# Mutating an antibody Fv against methionine–tRNA ligase

The target, methionine–tRNA ligase (possibly one domain of it): MNNLQKNLTVSDFFKANINCGTIKKIEDFPEARNPSYKIWVDFGKELGIKQTAAQLTRVYSKNDLLGKQILAVTNFSSKRIAGFKSEFLTLGLDSDEGVVILQPERKVENGTRVY

The starting Fv, with heavy (HC) and light (LC) chains each numbered sequentially: VH: EVKLHQSGAELVNPGASVKISCKAPGYDLSFEEIEWVKQRPGHGLEWIGEIFAGSGTTNYNEKFKDKATFTADTSSNTAYMQLSSLTSDDSAVYYCAKELFRYWGQGTTVTVSS VL: DIELTQSPSSMYASLGERVTITCKASQDIDKALNWFQQKPGKSPKTLIYHASKLNDGVPSRFSGSGSGQDYSLIISSLEFEDMGIYYCLQNYDDSPTFGGGTKLELK

Predicted complex (target, then binder):
Amino acid sequence: MNNLQKNLTVSDFFKANINCGTIKKIEDFPEARNPSYKIWVDFGKELGIKQTAAQLTRVYSKNDLLGKQILAVTNFSSKRIAGFKSEFLTLGLDSDEGVVILQPERKVENGTRVY
Amino acid sequence: EVKLHQSGAELVNPGASVKISCKAPGYDLSFEEIEWVKQRPGHGLEWIGEIFAGSGTTNYNEKFKDKATFTADTSSNTAYMQLSSLTSDDSAVYYCAKELFRYWGQGTTVTVSS
Amino acid sequence: DIELTQSPSSMYASLGERVTITCKASQDIDKALNWFQQKPGKSPKTLIYHASKLNDGVPSRFSGSGSGQDYSLIISSLEFEDMGIYYCLQNYDDSPTFGGGTKLELK
Repeated sequence: MNNLQKNLTVSDFFKANINCGTIKKIEDFPEARNPSYKIWVDFGKELGIKQTAAQLTRVYSKNDLLGKQILAVTNFSSKRIAGFKSEFLTLGLDSDEGVVILQPERKVENGTRVY
Repeated sequence: EVKLHQSGAELVNPGASVKISCKAPGYDLSFEEIEWVKQRPGHGLEWIGEIFAGSGTTNYNEKFKDKATFTADTSSNTAYMQLSSLTSDDSAVYYCAKELFRYWGQGTTVTVSS
Repeated sequence: DIELTQSPSSMYASLGERVTITCKASQDIDKALNWFQQKPGKSPKTLIYHASKLNDGVPSRFSGSGSGQDYSLIISSLEFEDMGIYYCLQNYDDSPTFGGGTKLELK
């Protein structure tokens, strides 16, 4: 129950790998049931370039997103949807205009882990 | 026209290993997923597995997890499949494919003697 | 694994004839289905992807339709070079599977 999950441990938090990466490639994804982009994100040397579908079409054009840093959960089990495999979960916030991404306040090295 | 170029035919002894290469000239392998497929008469087409070359992530068909190993070298823009402990059942044509099976390599025939 | 059942397994057709080949999935695959042709001694050539989208360089006489579990490949007017084996393939989940094939021969 959500109300009973109030005392998160530091150990629990670090079960999620949350990393910064830079969007290197982005494509339309008309096959997706929900409006989405295909994105490829560089998470640095160790994690490499990973791909995902992300529901970012309401707030952002492709040119808006290309080259931006994002924050993502990189250790979720991946799943293939409409033939396209999602290797990470993009962190975002709901807004009246649609989903808004999370970014580092200043540029950081790709792969930097959130703590 | 998209072209995937695979390494040439192999004639090998039982128990040996073979390594098949797959190149996609004009494409940056770092953004590619590469699929591997086996074809034999009487067995149709079988998916062996895939590699996401940019991350090194691999997924194997359970039937082939102890037979096939995928690697990728993004600096040489080449994906590889190694087949180990070869038996006559491994004699087949092997294909690589990209972009969710939209484009296929020319195939590599592996013949395991005896 | 998602099973794909193709029908017919083989057929004869005349030049200019309309040909329909079907593929039935054991579950809803949400149009995650490709059709490809293979001629003897040749590599596969994908004709249709995502159930109905024509792949690059494929003649417009080829088309695909369907949704859910039921899919069709249509050749509007059969030509000599259309001989070969036609396969369906699903890429809906993490374990792609192939249909058994349909051998198409000219009368």

All structures and binding outcomes here are computed predictions, not experimental measurements.

## Trial 1: HC phenylalanine 31 to aspartate

HC Phe31, in CDR-H1, packs against target Lys24, Lys25, Trp40 and Ile49 and makes a backbone hydrogen bond to Trp40. Predicted affinity decreases sharply, so the starting design remains the template. The variant has no reliable pose, but a small carboxylate is probably a poor substitute for a ring lying against nonpolar side chains and lysine stems.

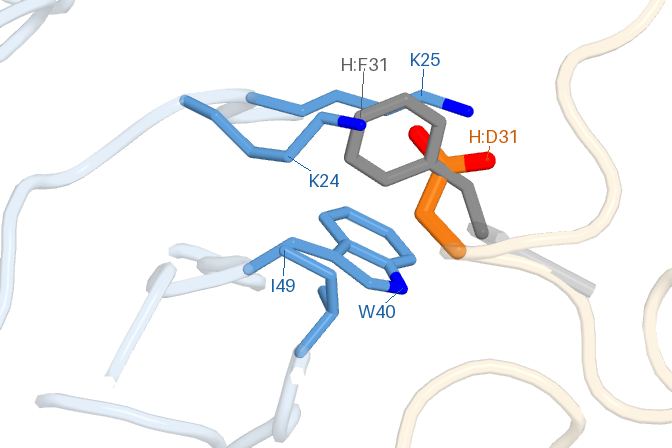
HC phenylalanine 31 to aspartate beside target Lys24, Lys25, Trp40 and Ile49, with the old side chain gray, the new one orange and the target blue. Dashes in these pictures mark polar contacts in a single prediction; the discussion ignores those that don't recur across predictions.

## Trial 2: LC lysine 53 to proline

LC Lys53, in CDR-L2, forms a salt bridge with target Glu31. Predicted affinity is essentially unchanged, and the template stays. Proline makes no lasting contact, while HC Leu100 picks up target Phe84 and LC His50 reaches target Ala82. The bridge may be worth little, or this packing may offset its loss.

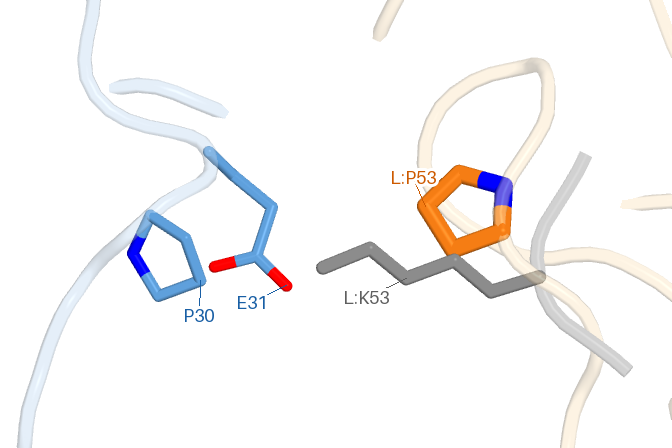
LC lysine 53 to proline near target Pro30 and Glu31.

## Trial 3: HC phenylalanine 31 to histidine, leucine 100 to serine; LC alanine 32 to leucine, tyrosine 92 to tryptophan

HC Phe31 covers the target's Trp40 patch, and HC Leu100, in CDR-H3, rests on target Gly83. LC Ala32 and Tyr92 graze target Gly83 and Arg80, respectively. This variant is expected to be a much weaker binder and is dropped. Its placement is uncertain; losing hydrophobic packing at both HC positions is a plausible cause, though no mutation is isolated.

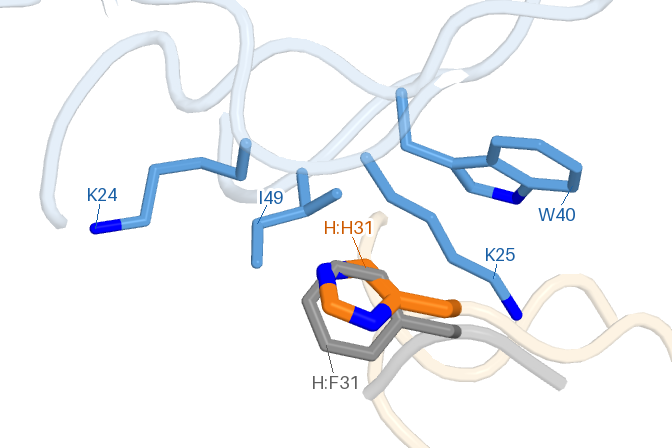
HC phenylalanine 31 to histidine beside target Lys24, Lys25, Trp40 and Ile49.

## Trial 4: HC serine 55 to alanine

HC Ser55, in CDR-H2, hydrogen bonds to target Glu87 and pairs backbone to backbone with target Ile49. Predicted affinity falls steeply, and the template is retained. Alanine keeps the backbone pairing but loses the bond to Glu87. Only a hydroxyl is removed, which suggests that this carboxylate needs its polar partner.

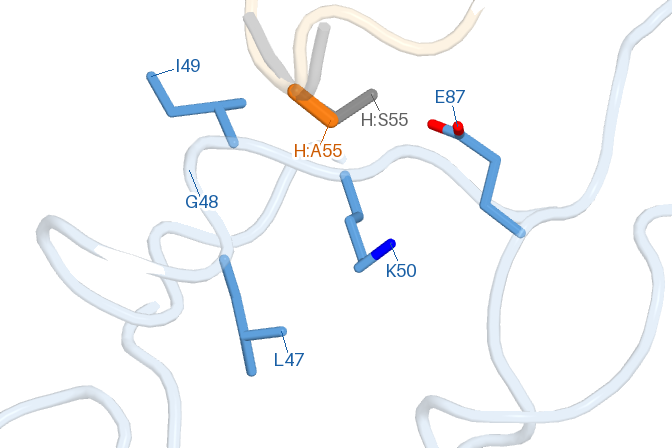
HC serine 55 to alanine near target Ile49 and Glu87.

## Trial 5: HC glutamate 35 to glutamine

HC Glu35, in CDR-H1, only brushes target Arg80. Predicted affinity holds steady, and the mutation is not kept. Glutamine is equally peripheral, so the charge here seems to matter little.

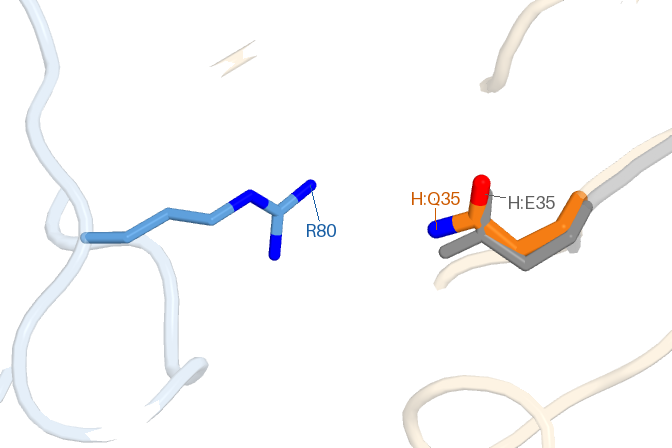
HC glutamate 35 to glutamine near target Arg80.

## Trial 6: HC glutamate 50 to serine, serine 55 to lysine; LC aspartate 93 to tyrosine, aspartate 94 to tryptophan

HC Glu50, in CDR-H2, forms a salt bridge with target Arg80, and HC Ser55 bonds to target Ile49 and Glu87. LC Asp93 and Asp94, in CDR-L3, skim target Arg80, the latter also Ser78. A far weaker binder is expected, so the template stands. No dependable pose emerges. Stripping acids from around Arg80 and losing the serine hydroxyl could both contribute.

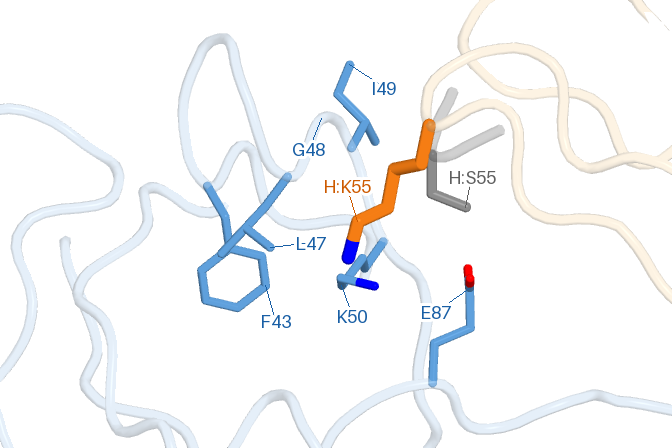
HC serine 55 to lysine, laid onto the template's pose near target Ile49 and Glu87.

## Trial 7: LC alanine 32 to valine

LC Ala32, in CDR-L1, makes marginal contact with target Gly83. Predicted affinity increases, and this variant becomes the template. Valine packs against target Ala82, and HC Leu100 gains target Phe84. The branched side chain probably fills space beside this nonpolar stretch that alanine leaves open.

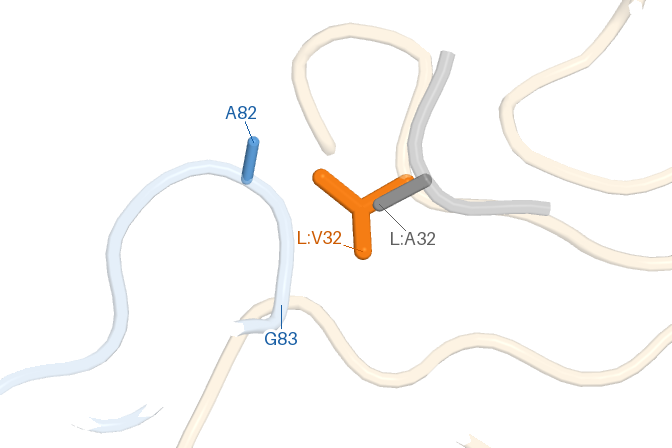
LC alanine 32 to valine beside target Ala82 and Gly83.

## Trial 8: HC phenylalanine 52 to leucine; LC lysine 53 to arginine

HC Phe52, in CDR-H2, lies against target Gln51, Lys85 and Glu87, while LC Lys53 packs and pairs charges with target Glu31. The result is expected to be a stronger binder, and both mutations enter the template.

Leucine keeps the ring's partners. Arginine gives up the salt bridge but lies along target Pro30 and Glu31, hydrogen bonding to the Pro30 backbone. HC Glu33 gains packing on target Gln51 and a bond to the Lys85 backbone; at target Arg80, LC Asn91 gains a hydrogen bond and LC Asp94 loses a salt bridge. Either arginine's broad polar head or a better fit around the smaller leucine could be responsible.

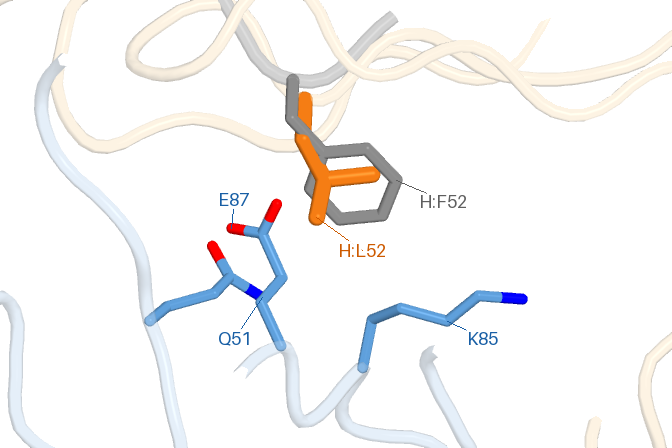
HC phenylalanine 52 to leucine against target Gln51, Lys85 and Glu87.

## Trial 9: HC glutamate 33 to tyrosine, glutamate 35 to glutamine, asparagine 59 to aspartate; LC tyrosine 49 to tryptophan

HC Glu33, in CDR-H1, bonds to target Gln51, Arg80 and the Lys85 backbone. The others touch lightly: HC Glu35 at target Arg80, HC Asn59 at target Ser78 and Lys85, and framework LC Tyr49 at target Glu31. Predicted affinity hardly moves, and none is kept.

HC Tyr33 packs against target Gln51, Lys85 and Glu87, bonding to the last, but HC Leu52 loses those same partners. HC Asp59 bridges to target Lys85, LC Trp49 rests on target Glu31, and HC Gln35 disengages. Gains and losses apparently cancel.

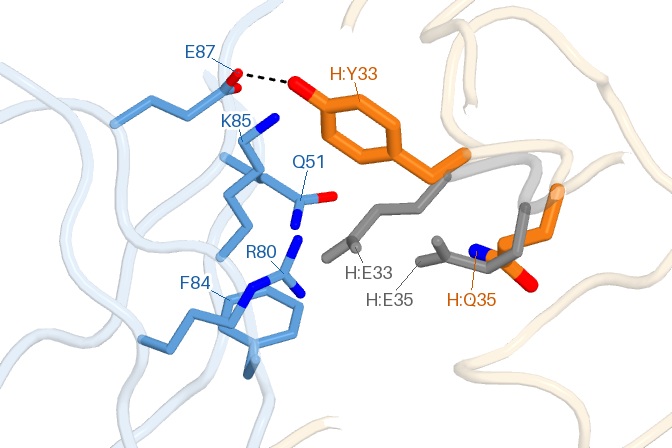
HC glutamate 33 to tyrosine and glutamate 35 to glutamine near target Gln51, Arg80, Lys85 and Glu87.

## Trial 10: HC serine 30 to proline, glutamate 50 to proline, glycine 54 to asparagine, serine 55 to valine

HC Ser30 grazes target Ile49, whose backbone pairs with HC Gly54 and Ser55. HC Ser55 also bonds to target Glu87, and HC Glu50 bridges target Arg80 and Lys85. Predicted affinity drops heavily, leaving the template in place. The complex cannot be modelled with confidence. The hydroxyl and the acid are both gone, and adding prolines while replacing a glycine may distort the loops.

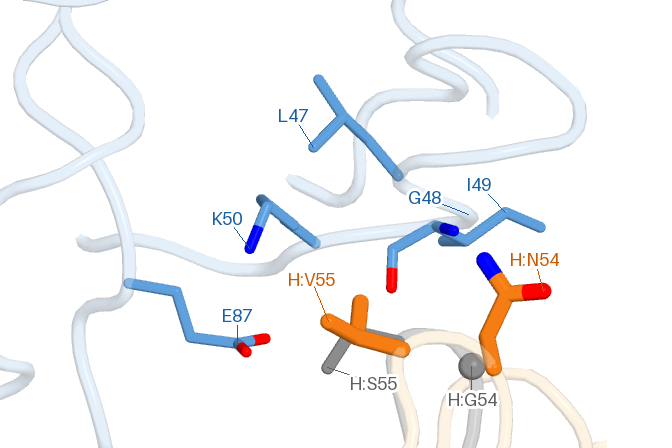
HC serine 55 to valine and glycine 54 to asparagine, laid onto the template's pose near target Ile49 and Glu87.

## Trial 11: HC phenylalanine 31 to methionine, leucine 52 to glutamate, threonine 57 to asparagine; LC aspartate 93 to tyrosine

HC Phe31 occupies the target's Trp40 patch, and HC Leu52 lies against target Gln51, Lys85 and Glu87. HC Thr57 hydrogen bonds to target Glu87, and LC Asp93 makes a backbone hydrogen bond with target Arg80. The variant is expected to be a much weaker binder and is set aside.

HC Met31 and Asn57 preserve their contacts, but HC Glu52 leaves target Gln51 and sits close to Glu87. HC Ser55 loses its backbone pairing, and LC Tyr93 its bond. Repulsion between the glutamates is a likely contributor, though not isolated.

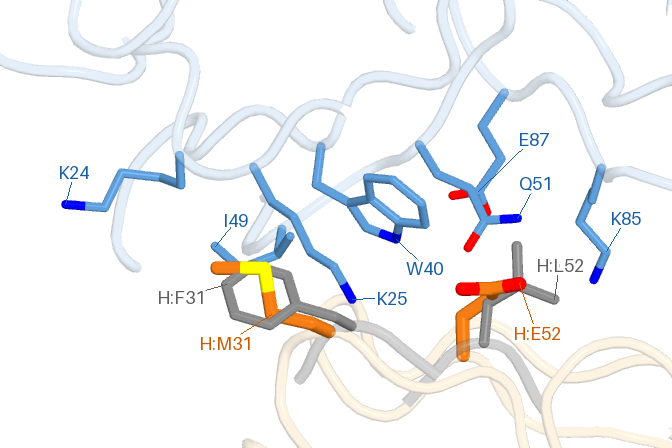
HC phenylalanine 31 to methionine and leucine 52 to glutamate near target Trp40, Ile49, Lys85 and Glu87.

## Trial 12: HC glutamate 33 to valine, leucine 100 to glutamate; LC aspartate 93 to threonine, proline 96 to isoleucine

HC Glu33 bonds to target Gln51, Arg80 and Lys85, and HC Leu100 packs against target Gly83 and Phe84. LC Asp93 has its backbone bond with target Arg80, which LC Pro96 brushes. Predicted affinity increases, and all four mutations join the template.

HC Glu100 keeps the packing and adds a salt bridge to target Lys38, while HC Val33 merely grazes target Gln51. LC Thr93 and Ile96 behave like their predecessors. LC Asp94 regains its bridge to target Arg80 as LC Asn91 lets go of Arg80 and Gly83. The bridge to Lys38 may explain the gain, but the credit cannot be divided.

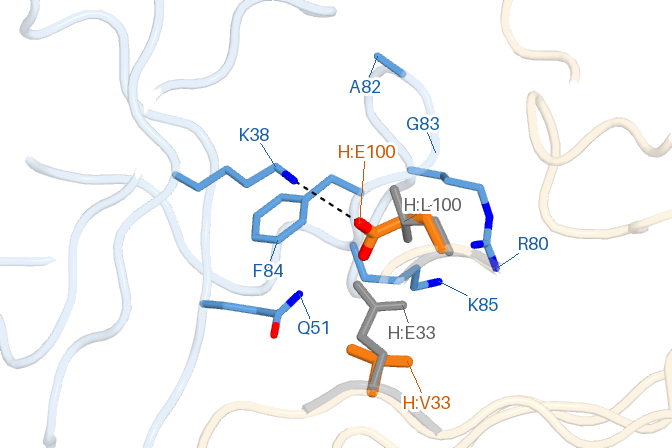
HC leucine 100 to glutamate and glutamate 33 to valine near target Lys38, Gln51, Gly83 and Phe84.

## Trial 13: HC glutamate 50 to arginine; LC tyrosine 92 to phenylalanine

HC Glu50 bridges target Arg80 and Lys85, while LC Tyr92 skims target Arg80. Predicted affinity decreases, and the template stays. HC Arg50 puts positive charge beside both basic residues, whereas LC Phe92 remains peripheral. Repulsion probably outweighs the new hydrogen bonds that HC Asn59 and LC Asn91 make there.

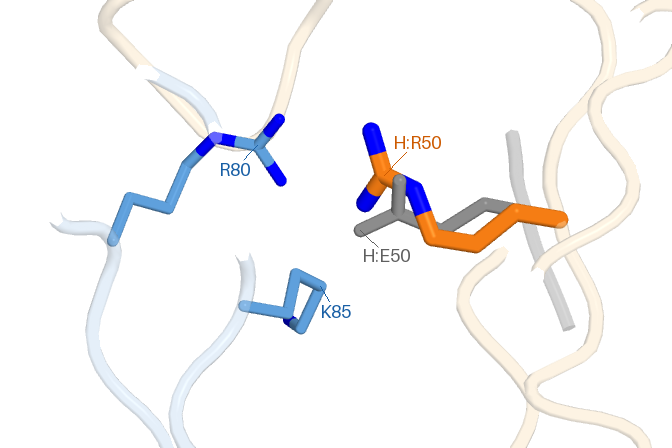
HC glutamate 50 to arginine beside target Arg80 and Lys85.

## Trial 14: HC threonine 57 to asparagine; LC tyrosine 92 to glutamate

HC Thr57 hydrogen bonds to target Glu87, and LC Tyr92 lightly touches target Arg80. Predicted affinity stays level, so neither mutation is adopted. Asparagine keeps the bond and glutamate forms no salt bridge. This suggests that HC Asn57 was not the main problem in trial 11.

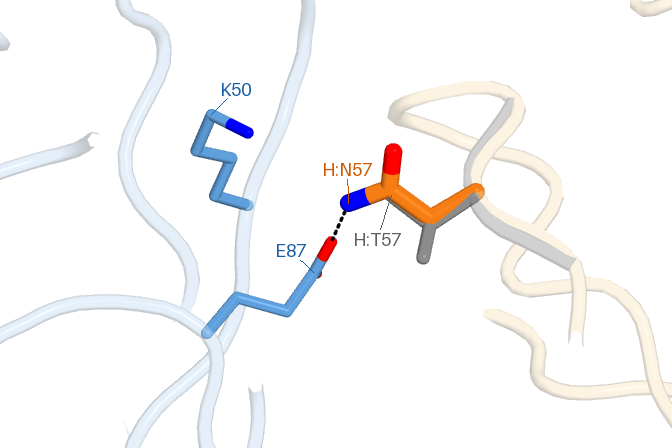
HC threonine 57 to asparagine near target Lys50 and Glu87.

## Trial 15: LC aspartate 94 to isoleucine

LC Asp94 forms salt bridges with target Arg80 and Lys85. An equally strong binder is expected, and the template is unchanged. Isoleucine packs against target Lys79 and Lys85 and makes a backbone hydrogen bond with Arg80, which seems to compensate for the lost charge.

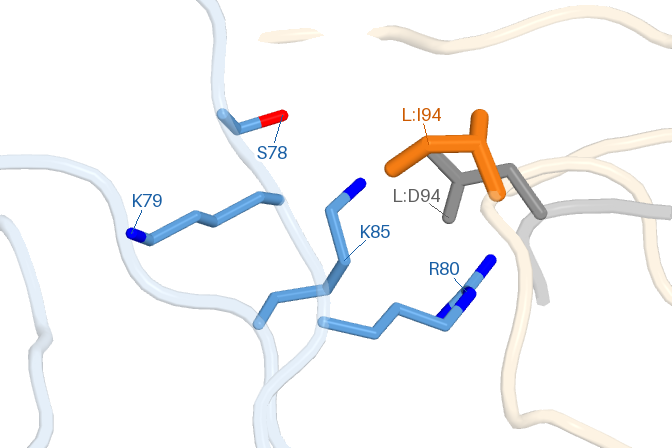
LC aspartate 94 to isoleucine near target Lys79, Arg80 and Lys85.

## The resulting design

The best design, from trial 12, has a confidently modelled interface and is expected to be a much stronger binder than the start: VH: EVKLHQSGAELVNPGASVKISCKAPGYDLSFEVIEWVKQRPGHGLEWIGEILAGSGTTNYNEKFKDKATFTADTSSNTAYMQLSSLTSDDSAVYYCAKEEFRYWGQGTTVTVSS VL: DIELTQSPSSMYASLGERVTITCKASQDIDKVLNWFQQKPGKSPKTLIYHASRLNDGVPSRFSGSGSGQDYSLIISSLEFEDMGIYYCLQNYTDSITFGGGTKLELK

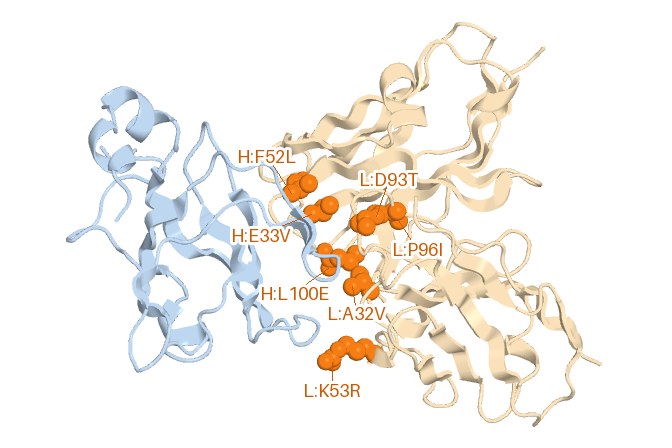
The final complex, with the target pale blue, the binder pale orange and side chains that differ from the start as orange spheres.

## What this target wants

The predictions favor a large hydrophobic residue at HC 31, preferably phenylalanine, against target Trp40 and Ile49. They also favor keeping HC Gly54 and Ser55 paired with the target Ile49 backbone, with the serine hydroxyl and a hydrogen bond donor at HC 57 serving target Glu87. An acid at HC 50 suits target Arg80 and Lys85, while LC 94 can use either charge or packing.

Valine at LC 32, against target Ala82, is the only gain isolated on its own. HC Leu52, LC Arg53 along target Pro30 and Glu31, and HC Glu100 opposite target Lys38 are favored within combinations.

The predictions argue against aspartate at HC 31 and removing the hydroxyl at HC 55. Less directly, they warn against pairing like charges, whether an acid at HC 52 beside target Glu87 or a base at HC 50 beside target Arg80 and Lys85.